A glutamine interrupts a stripe of leucines, isoleucines and valine along a helix of the target, the SlyX homolog from Gammaproteobacteria. An 87-residue helical minibinder is modelled against this stripe. All structures and outcomes described here are computed, and none is measured in an experiment.

Target sequence: MNTSDLLNRIDELEIKSQFQEETIDQLNHALTHQQQDILLLKEQVRLLAKRLEDQRQNTDSGISNTIEKPPHY

Starting binder: NLSLAERFALLKELIEEIPSLAPPPPHVAEGEKEVYRYMDEVAEKDEKGELSEEEVIKAAIKGTQMAFDLLLEAIMETPELRKALLA

Co-folded model of the target and the binder:
């Protein structure tokens, strides 16, 4: 391998490294978006759990669709 | 900066909330095992230093997407939960 071949090889590796850095940045933006989605999904699961508990309390009394007082928070 | 294992632990906590509300059907429970197997395998590789930075981020994205798909399936395939969602 001559000096020209080695210099071309170095240039190729530098270009590849720059491309990899750009790819990592794009992936980090996608990961940040997913983290926001995780927080939203966690809240939706919490709301689902509350709906399920409310439904079980109504059927536990043996009277469906009877609401005599407001929900507690 | 969270490690891959730490990120997956947060997702596993969320996934485990569904069975605590109502038992899922067996095919959903099998899907949970597949997601956890993937998460454990890539987290172990990360701990051993076998993954590049790009590979770690790609694994985090993929594991997160698998968790989302599983959670949706778990809710829609668990009759009591689907009924609560639609009410």
């Amino acid at each position: 391998m001559n000096t020209s071949d080695l210099l071309n090889r170095i240039d190729e590796l530098e270009i590849k490294s720059q491309f990899q850095e750009e790819t990592i940045d794009q992936l980090n933006h996608a990961l940040t978006h997913q983290q926001q989605d995780i927080l939203l999904l966690k809240e939706q699961v919490r709301l689902l759990a509350k709906r399920l508990e409310d439904q079980r309390q109504n059927t536990d009394s043996g009277i469906s669709n009877t609401i005599e007082k407001p929900p507690h928070y | 900066n969270l490690s891959l294992a730490e990120r997956f632990a947060l997702l596993k906590e969320l996934i485990e909330e569904i069975p605590s509300l109502a038992p899922p059907p067996p095919h959903v429970a099998e899907g949970e095992k597949e997601v956890y197997r993937y998460m454990d395998e890539v987290a172990e590789k990360d701990e051993k230093g076998e993954l590049s930075e790009e590979e770690v981020i790609k694994a985090a994205i993929k594991g997160t997407q698998m968790a989302f798909d599983l959670l949706l399936e778990a809710i829609m395939e668990t009759p009591e939960l689907r009924k609560a969602l639609l009410a």

That glutamine is the target's Q34. Each round mutates the parent sequence, meaning the best binder so far, and mutated positions always belong to the binder.

Q: Round 1 changes I to Y at position 18, in helix 1, where the isoleucine rests against the target's V45. What happens?

A: The modelled interface deteriorates. The mutant cannot be placed reliably on the target, so its contacts are unknown. Tyrosine may be too bulky for the space beside V45.

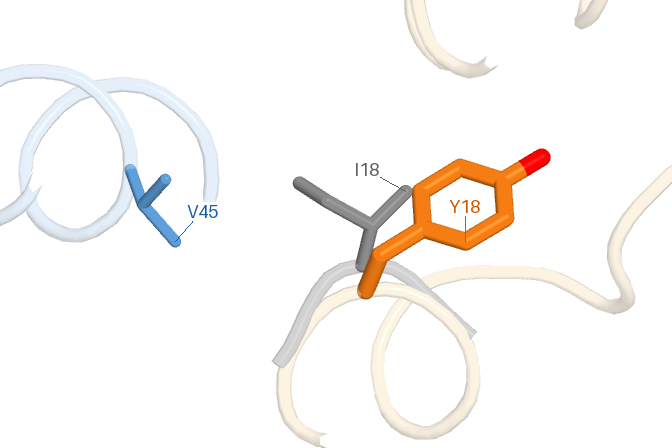
I to Y at position 18 near V45, with the old side chain gray, the new one orange and target residues blue. Throughout, dashed lines are the polar contacts of just the one model drawn; only those that persist from model to model count as bonds in the text.

Q: In helix 3, the binder's E77 has no lasting contact with the target. How does E to Q at position 77 fare?

A: It ranks about the same, and the parent sequence stays. Q77 makes no stable contact either, so the charge here probably matters little.

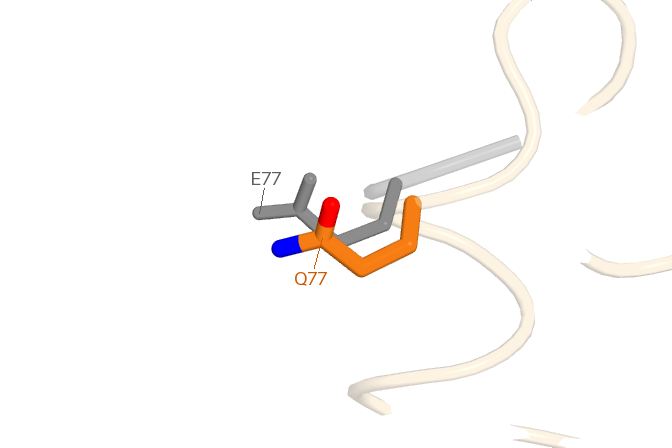
E to Q at position 77, with no target residue near enough to draw.

Q: The binder's L81, in helix 4, only grazes the target's L48 and L52. What follows from L to Y at position 81?

A: The mutation is predicted to weaken binding, and no dependable pose emerges. Even a light contact may leave too little room for an aromatic ring.

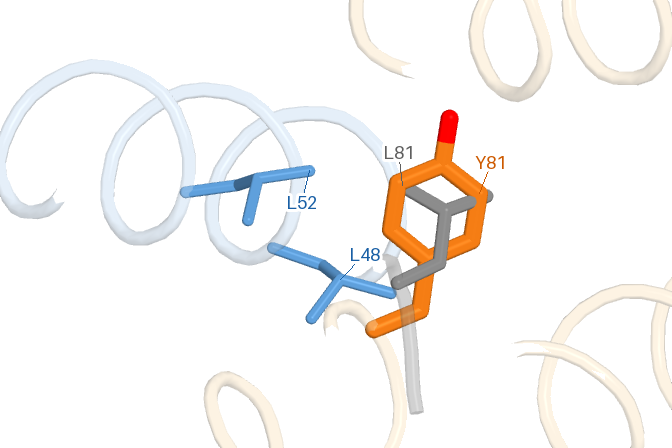
L to Y at position 81, beside the target's L48 and L52.

Q: Round 4 alters helix 1 with R to K at position 7, L to F at position 11 and E to Q at position 17. The old residues touch the target's L31, I38 and V45, respectively. How does the combination rank?

A: It ranks worse, with no trustworthy pose. Phenylalanine might crowd the target's I38, but the effects of the mutations cannot be separated.

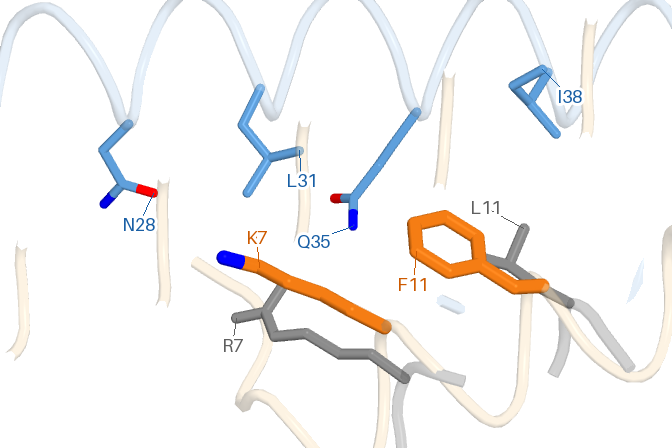
R to K at position 7 and L to F at position 11, with the target's N28, L31, Q35 and I38.

Q: What about R to K at position 7, L to G at position 11 and, in helix 3, I to V at position 57? The original side chains meet the target's L31, I38 and L27, in that order.

A: This variant underperforms in silico, and its placement is uncertain. Glycine and valine both remove nonpolar surface, and glycine can loosen a helix, though the lysine could also contribute.

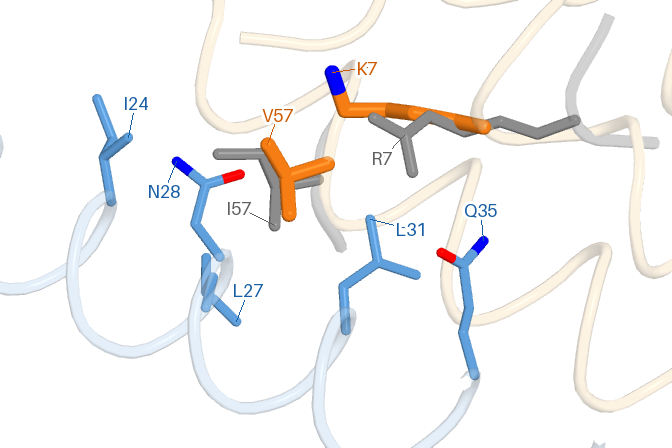
I to V at position 57 and R to K at position 7, with the target's I24, L27, N28, L31 and Q35.

Q: The binder's L14, in helix 1, nestles among the target's L41, K42 and V45. What does L to Q at position 14 do?

A: It is expected to reduce affinity. There is no reliable pose to inspect, but a polar amide probably suits this largely hydrocarbon patch less well than leucine does.

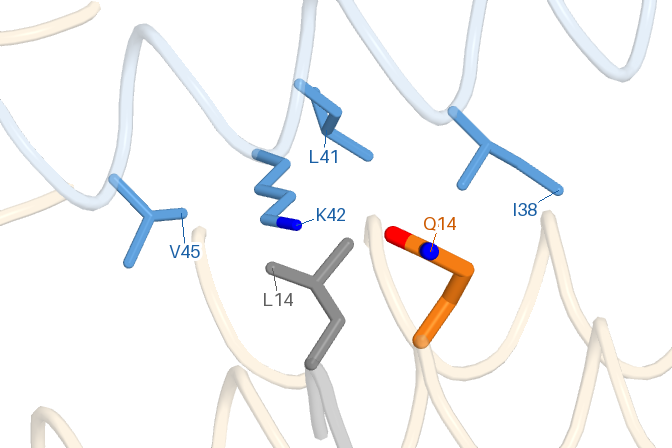
L to Q at position 14, among the target's I38, L41, K42 and V45.

Q: In helix 4, the binder's L85 forms a backbone hydrogen bond to the target's R51. What comes of L to W at position 85?

A: The modelled interface improves greatly, and this becomes the parent sequence. W85 lies against the target's Q44 and L48. Elsewhere, the binder's T64 gains a hydrogen bond to the target's Q34, and its L81 settles onto the target's L52. The broad indole ring likely covers surface that leucine cannot reach.

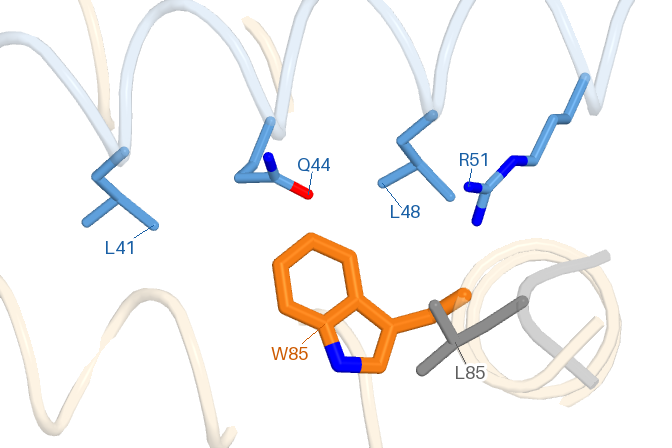
L to W at position 85, with the target's L41, Q44, L48 and R51.

Q: The binder's I61, in helix 3, contacts the target's L27, L31 and Q34, with a backbone hydrogen bond to the last. How does I to E at position 61 compare?

A: It ranks far worse. E61 merely brushes Q34, and the binder's R7 and T64 lose their hydrogen bonds to that glutamine, although contacts appear with the target's Q35 and Q55. Burying a charge against leucines is probably too costly.

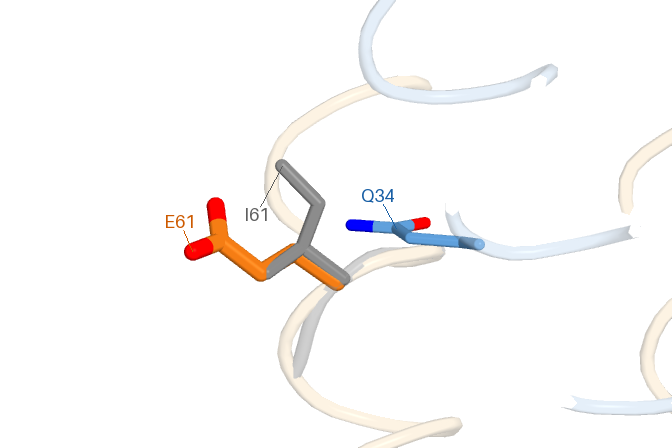
I to E at position 61 near the target's Q34, with the old binder overlaid on the new pose.

Q: In the parent sequence, R7 leans on the target's L31 and hydrogen bonds to its Q34 and Q35. What is the effect of R to F at position 7?

A: Binding is predicted to weaken. F7 meets the target's I38 instead, and the binder's A60 touches the target's L31, while its T64 loses the hydrogen bond to Q34. A ring with no hydrogen-bonding groups presumably serves these glutamines less well than arginine.

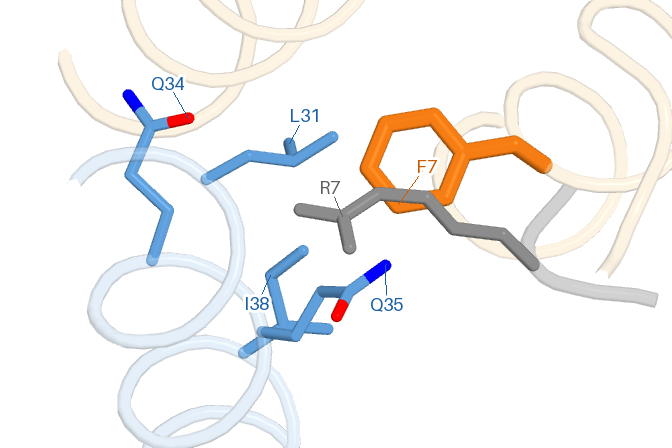
R to F at position 7, with the target's L31, Q34, Q35 and I38.

Q: The binder's L81 now sits against the target's L52. What happens with L to A at position 81?

A: The modelled interface deteriorates sharply. A81 scarcely reaches the target's L48 and L52, and the binder's L71 leaves the target's L41. New contacts from the binder's L21 and a salt bridge from its E13 to the target's K42 do not compensate. Since tyrosine also ranks worse here, a medium-sized nonpolar side chain seems to fit best.

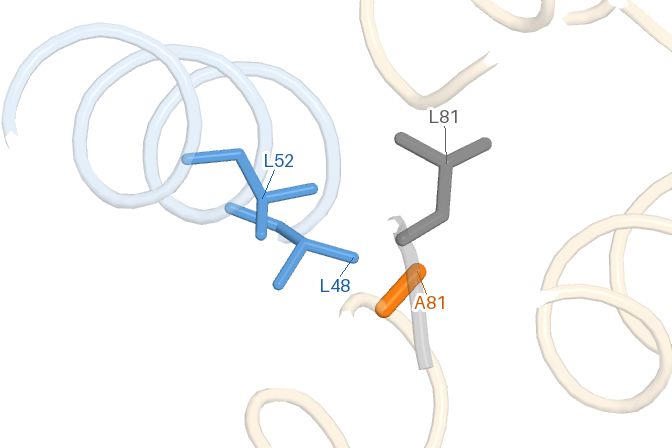
L to A at position 81, beside the target's L48 and L52.

Q: In helix 4, the binder's E80 touches the target's L52 and forms a salt bridge with its R56. How does E to H at position 80 fare?

A: It underperforms in silico. H80 keeps the L52 contact, which the binder's L21 now shares, but the salt bridge disappears. So do the hydrogen bonds from the binder's L21 backbone to R56 and from its T64 to the target's Q34. Mostly neutral histidine is likely a poorer partner for arginine.

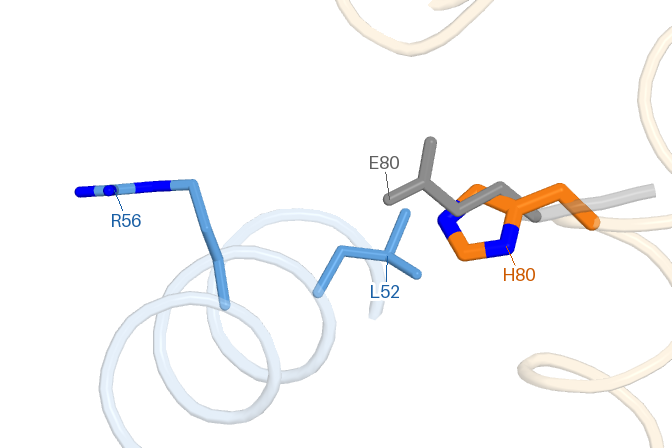
E to H at position 80, with the target's L52 and R56.

Q: The binder's F68, in helix 3, spans the target's D37, I38 and L41. What results from F to N at position 68?

A: The mutation is expected to reduce affinity. N68 retains only the I38 contact. The binder's helix 3 gains contacts with the target's N28 and L31, but helix 1 loses links to the target's Q34, L41 and V45. Asparagine appears too small and polar to replace the ring.

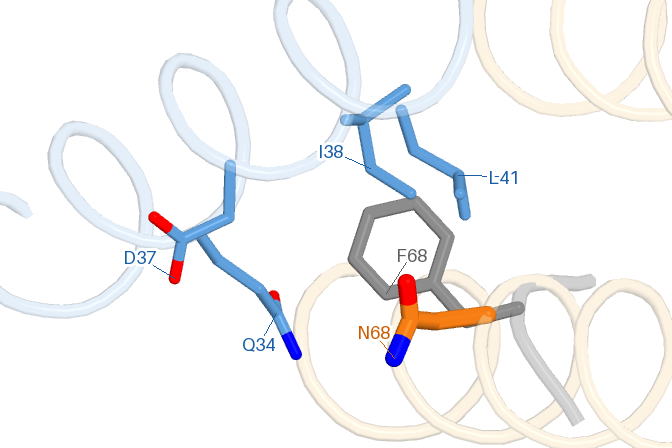
F to N at position 68, with the target's Q34, D37, I38 and L41.

Q: Round 13 combines R to F at position 7, I to N at position 61 and F to H at position 68. Together, the old residues cover the target's stripe from L27 to L41, including Q34. What is the outcome?

A: The variant ranks far worse and has no credible pose. It probably sacrifices both hydrogen bonding and nonpolar packing. F7 ranks worse on its own, but the shares of the other mutations are unknown.

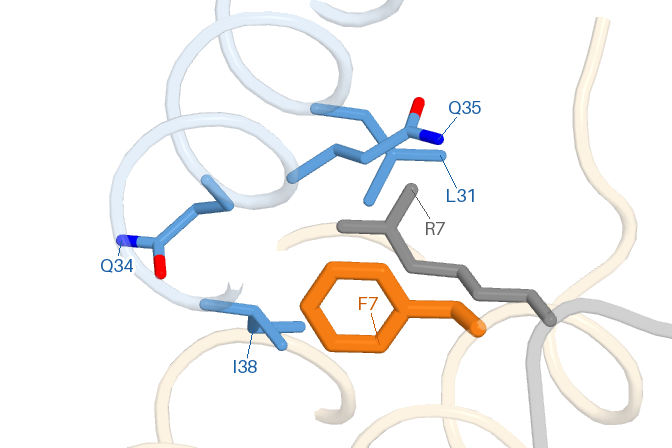
R to F at position 7, one of this round's mutations, with the target's L31, Q34, Q35 and I38.

Q: What does I to A at position 61 do, where the isoleucine lies across the target's L27, L31 and Q34?

A: It is predicted to weaken binding greatly. A61 keeps just the backbone hydrogen bond to Q34, and the binder's R7 and T64 lose their bonds to that residue. Alanine adds no charge, so the loss of isoleucine's nonpolar packing could explain both this result and the glutamate one.

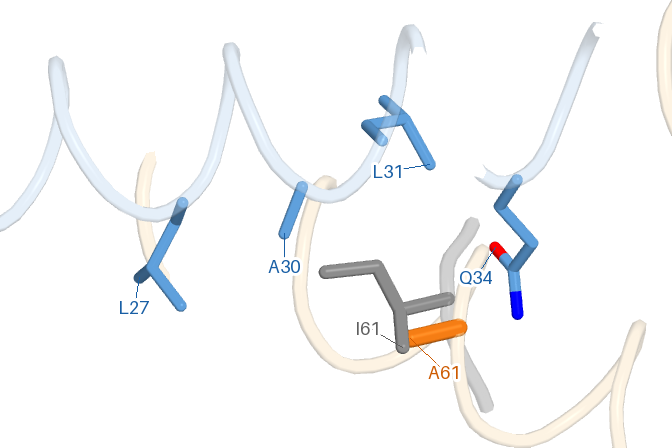
I to A at position 61, with the target's L27, A30, L31 and Q34.

Q: The binder's T64, in helix 3, fits against the target's Q34 and I38 and hydrogen bonds to the former. How does T to L at position 64 turn out?

A: It underperforms by a wide margin in silico, leaving the pose unresolved. Leucine lacks the hydroxyl and is larger, so it may push the helices apart.

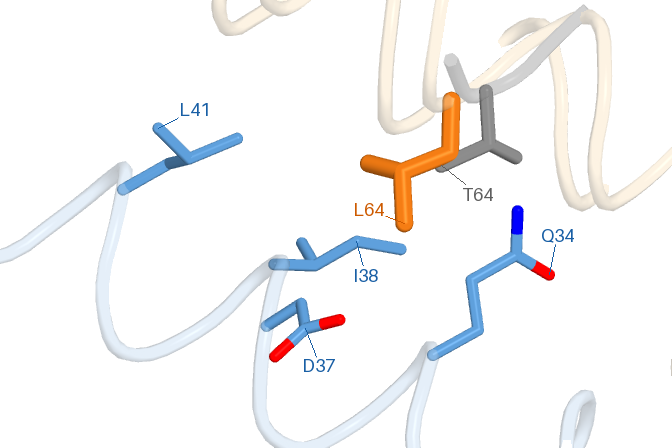
T to L at position 64, with the target's Q34, D37, I38 and L41.

Q: Also in helix 3, the binder's K58 lies along the target's L27. What follows from K to R at position 58?

A: The ranking is essentially unchanged, so the parent sequence stays. R58 still touches L27, probably because either long side chain can do so. The hydrogen bonds from the binder's R7 and T64 to the target's Q34 vanish here too, suggesting that their loss alone does not explain earlier setbacks.

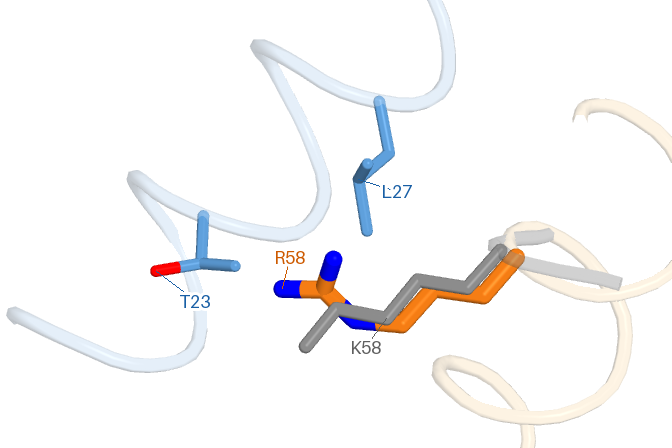
K to R at position 58, beside the target's T23 and L27.

Q: Round 17 brings E to Q at position 32 in helix 2, with E to I at position 54 and L to H at position 72 in helix 3. E54 skims the target's T23, I24 and L27, while the others make no consistent contact. How does the set compare?

A: It outperforms the parent sequence in silico, and all three mutations carry forward. I54 rests on the target's I24, which the binder's E53 no longer touches, while Q32 and H72 stay out of steady contact. A better nonpolar match at I24 is a plausible reason, but no variant isolates it.

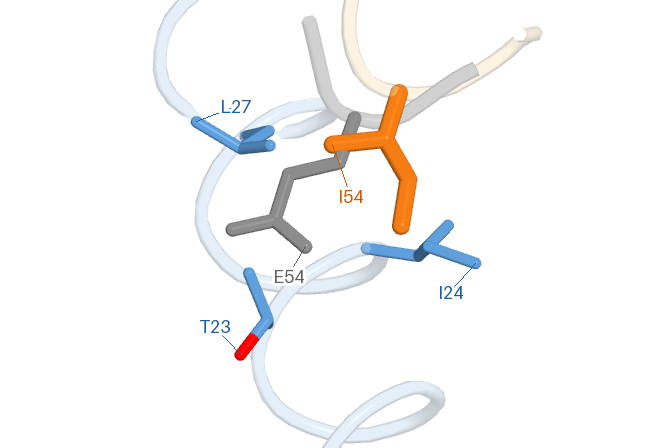
E to I at position 54, with the target's T23, I24 and L27.

Q: In helix 3, what happens with I to A at position 54, I to R at position 57 and I to S at position 75? These isoleucines contact the target's I24, L27 and L48, respectively.

A: The modelled interface deteriorates severely, and no pose can be trusted. Small or charged replacements likely undermine packing toward both ends of the stripe, though none can be blamed individually.

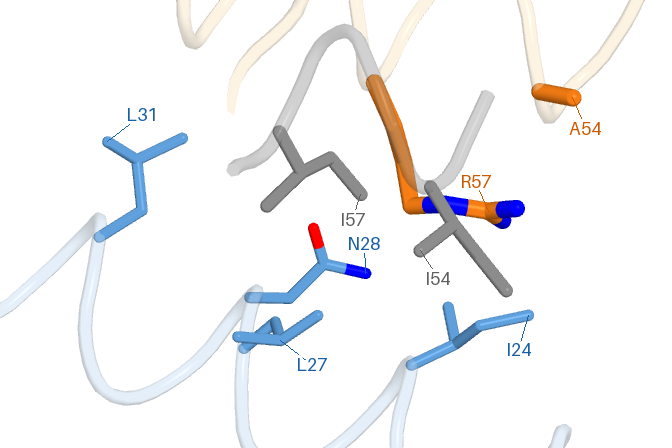
I to R at position 57 and I to A at position 54, with the target's I24, L27, N28 and L31.

Q: The binder's I57 rests on the target's L27. What is the effect of I to M at position 57?

A: The mutation is expected to enhance affinity and is kept. M57 reaches across the target's I24, L27, N28 and L31. The binder's L2 and I61 gain contacts with the target's Q35 and A30, respectively, while its L14 loses the target's V45. Methionine probably succeeds by offering length and flexibility without a charge.

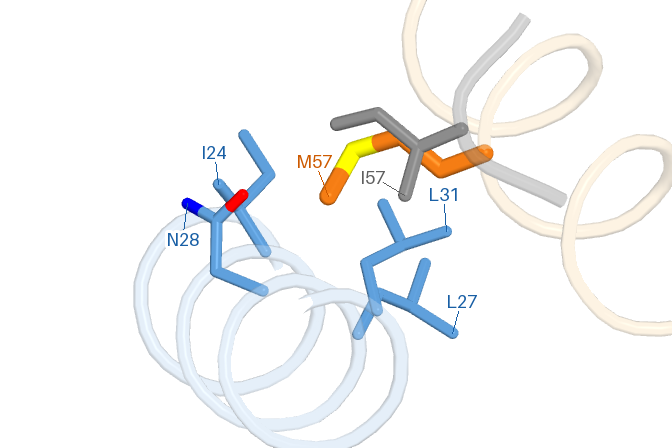
I to M at position 57, with the target's I24, L27, N28 and L31.

The best design overall is: NLSLAERFALLKELIEEIPSLAPPPPHVAEGQKEVYRYMDEVAEKDEKGELSEIEVMKAAIKGTQMAFDLLHEAIMETPELRKAWLA

It carries Q32, I54, M57, H72 and W85, ranks far better than the starting binder, and has a confidently predicted interface.

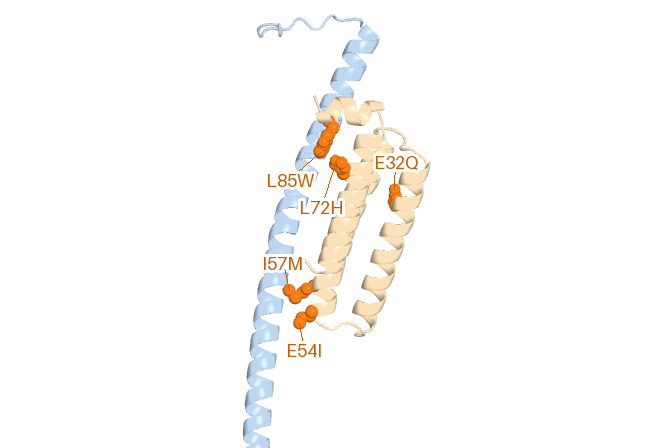
The whole final complex, with the target pale blue, the binder pale orange and side chains that differ from the start as orange spheres.

For this target, the predictions favor a long nonpolar binder face with a few well-placed polar groups. Around the target's I24 to L31, they favor methionine at binder position 57 and isoleucine at 61, and more tentatively at 54. Along the target's I38 to V45, they favor phenylalanine at 68 and leucine at 14. Near the target's L48 and L52, they favor tryptophan at 85 and leucine at 81. The preferred polar partners are arginine at 7 and a compact threonine at 64 for the target's Q34, and glutamate at 80 for its R56.

The predictions argue against polar or charged replacements at binder positions 14, 61 and 68, shrinking 61 or 81 to alanine, tyrosine at 18 or 81, leucine at 64, phenylalanine at 7 and giving up the salt bridge at 80.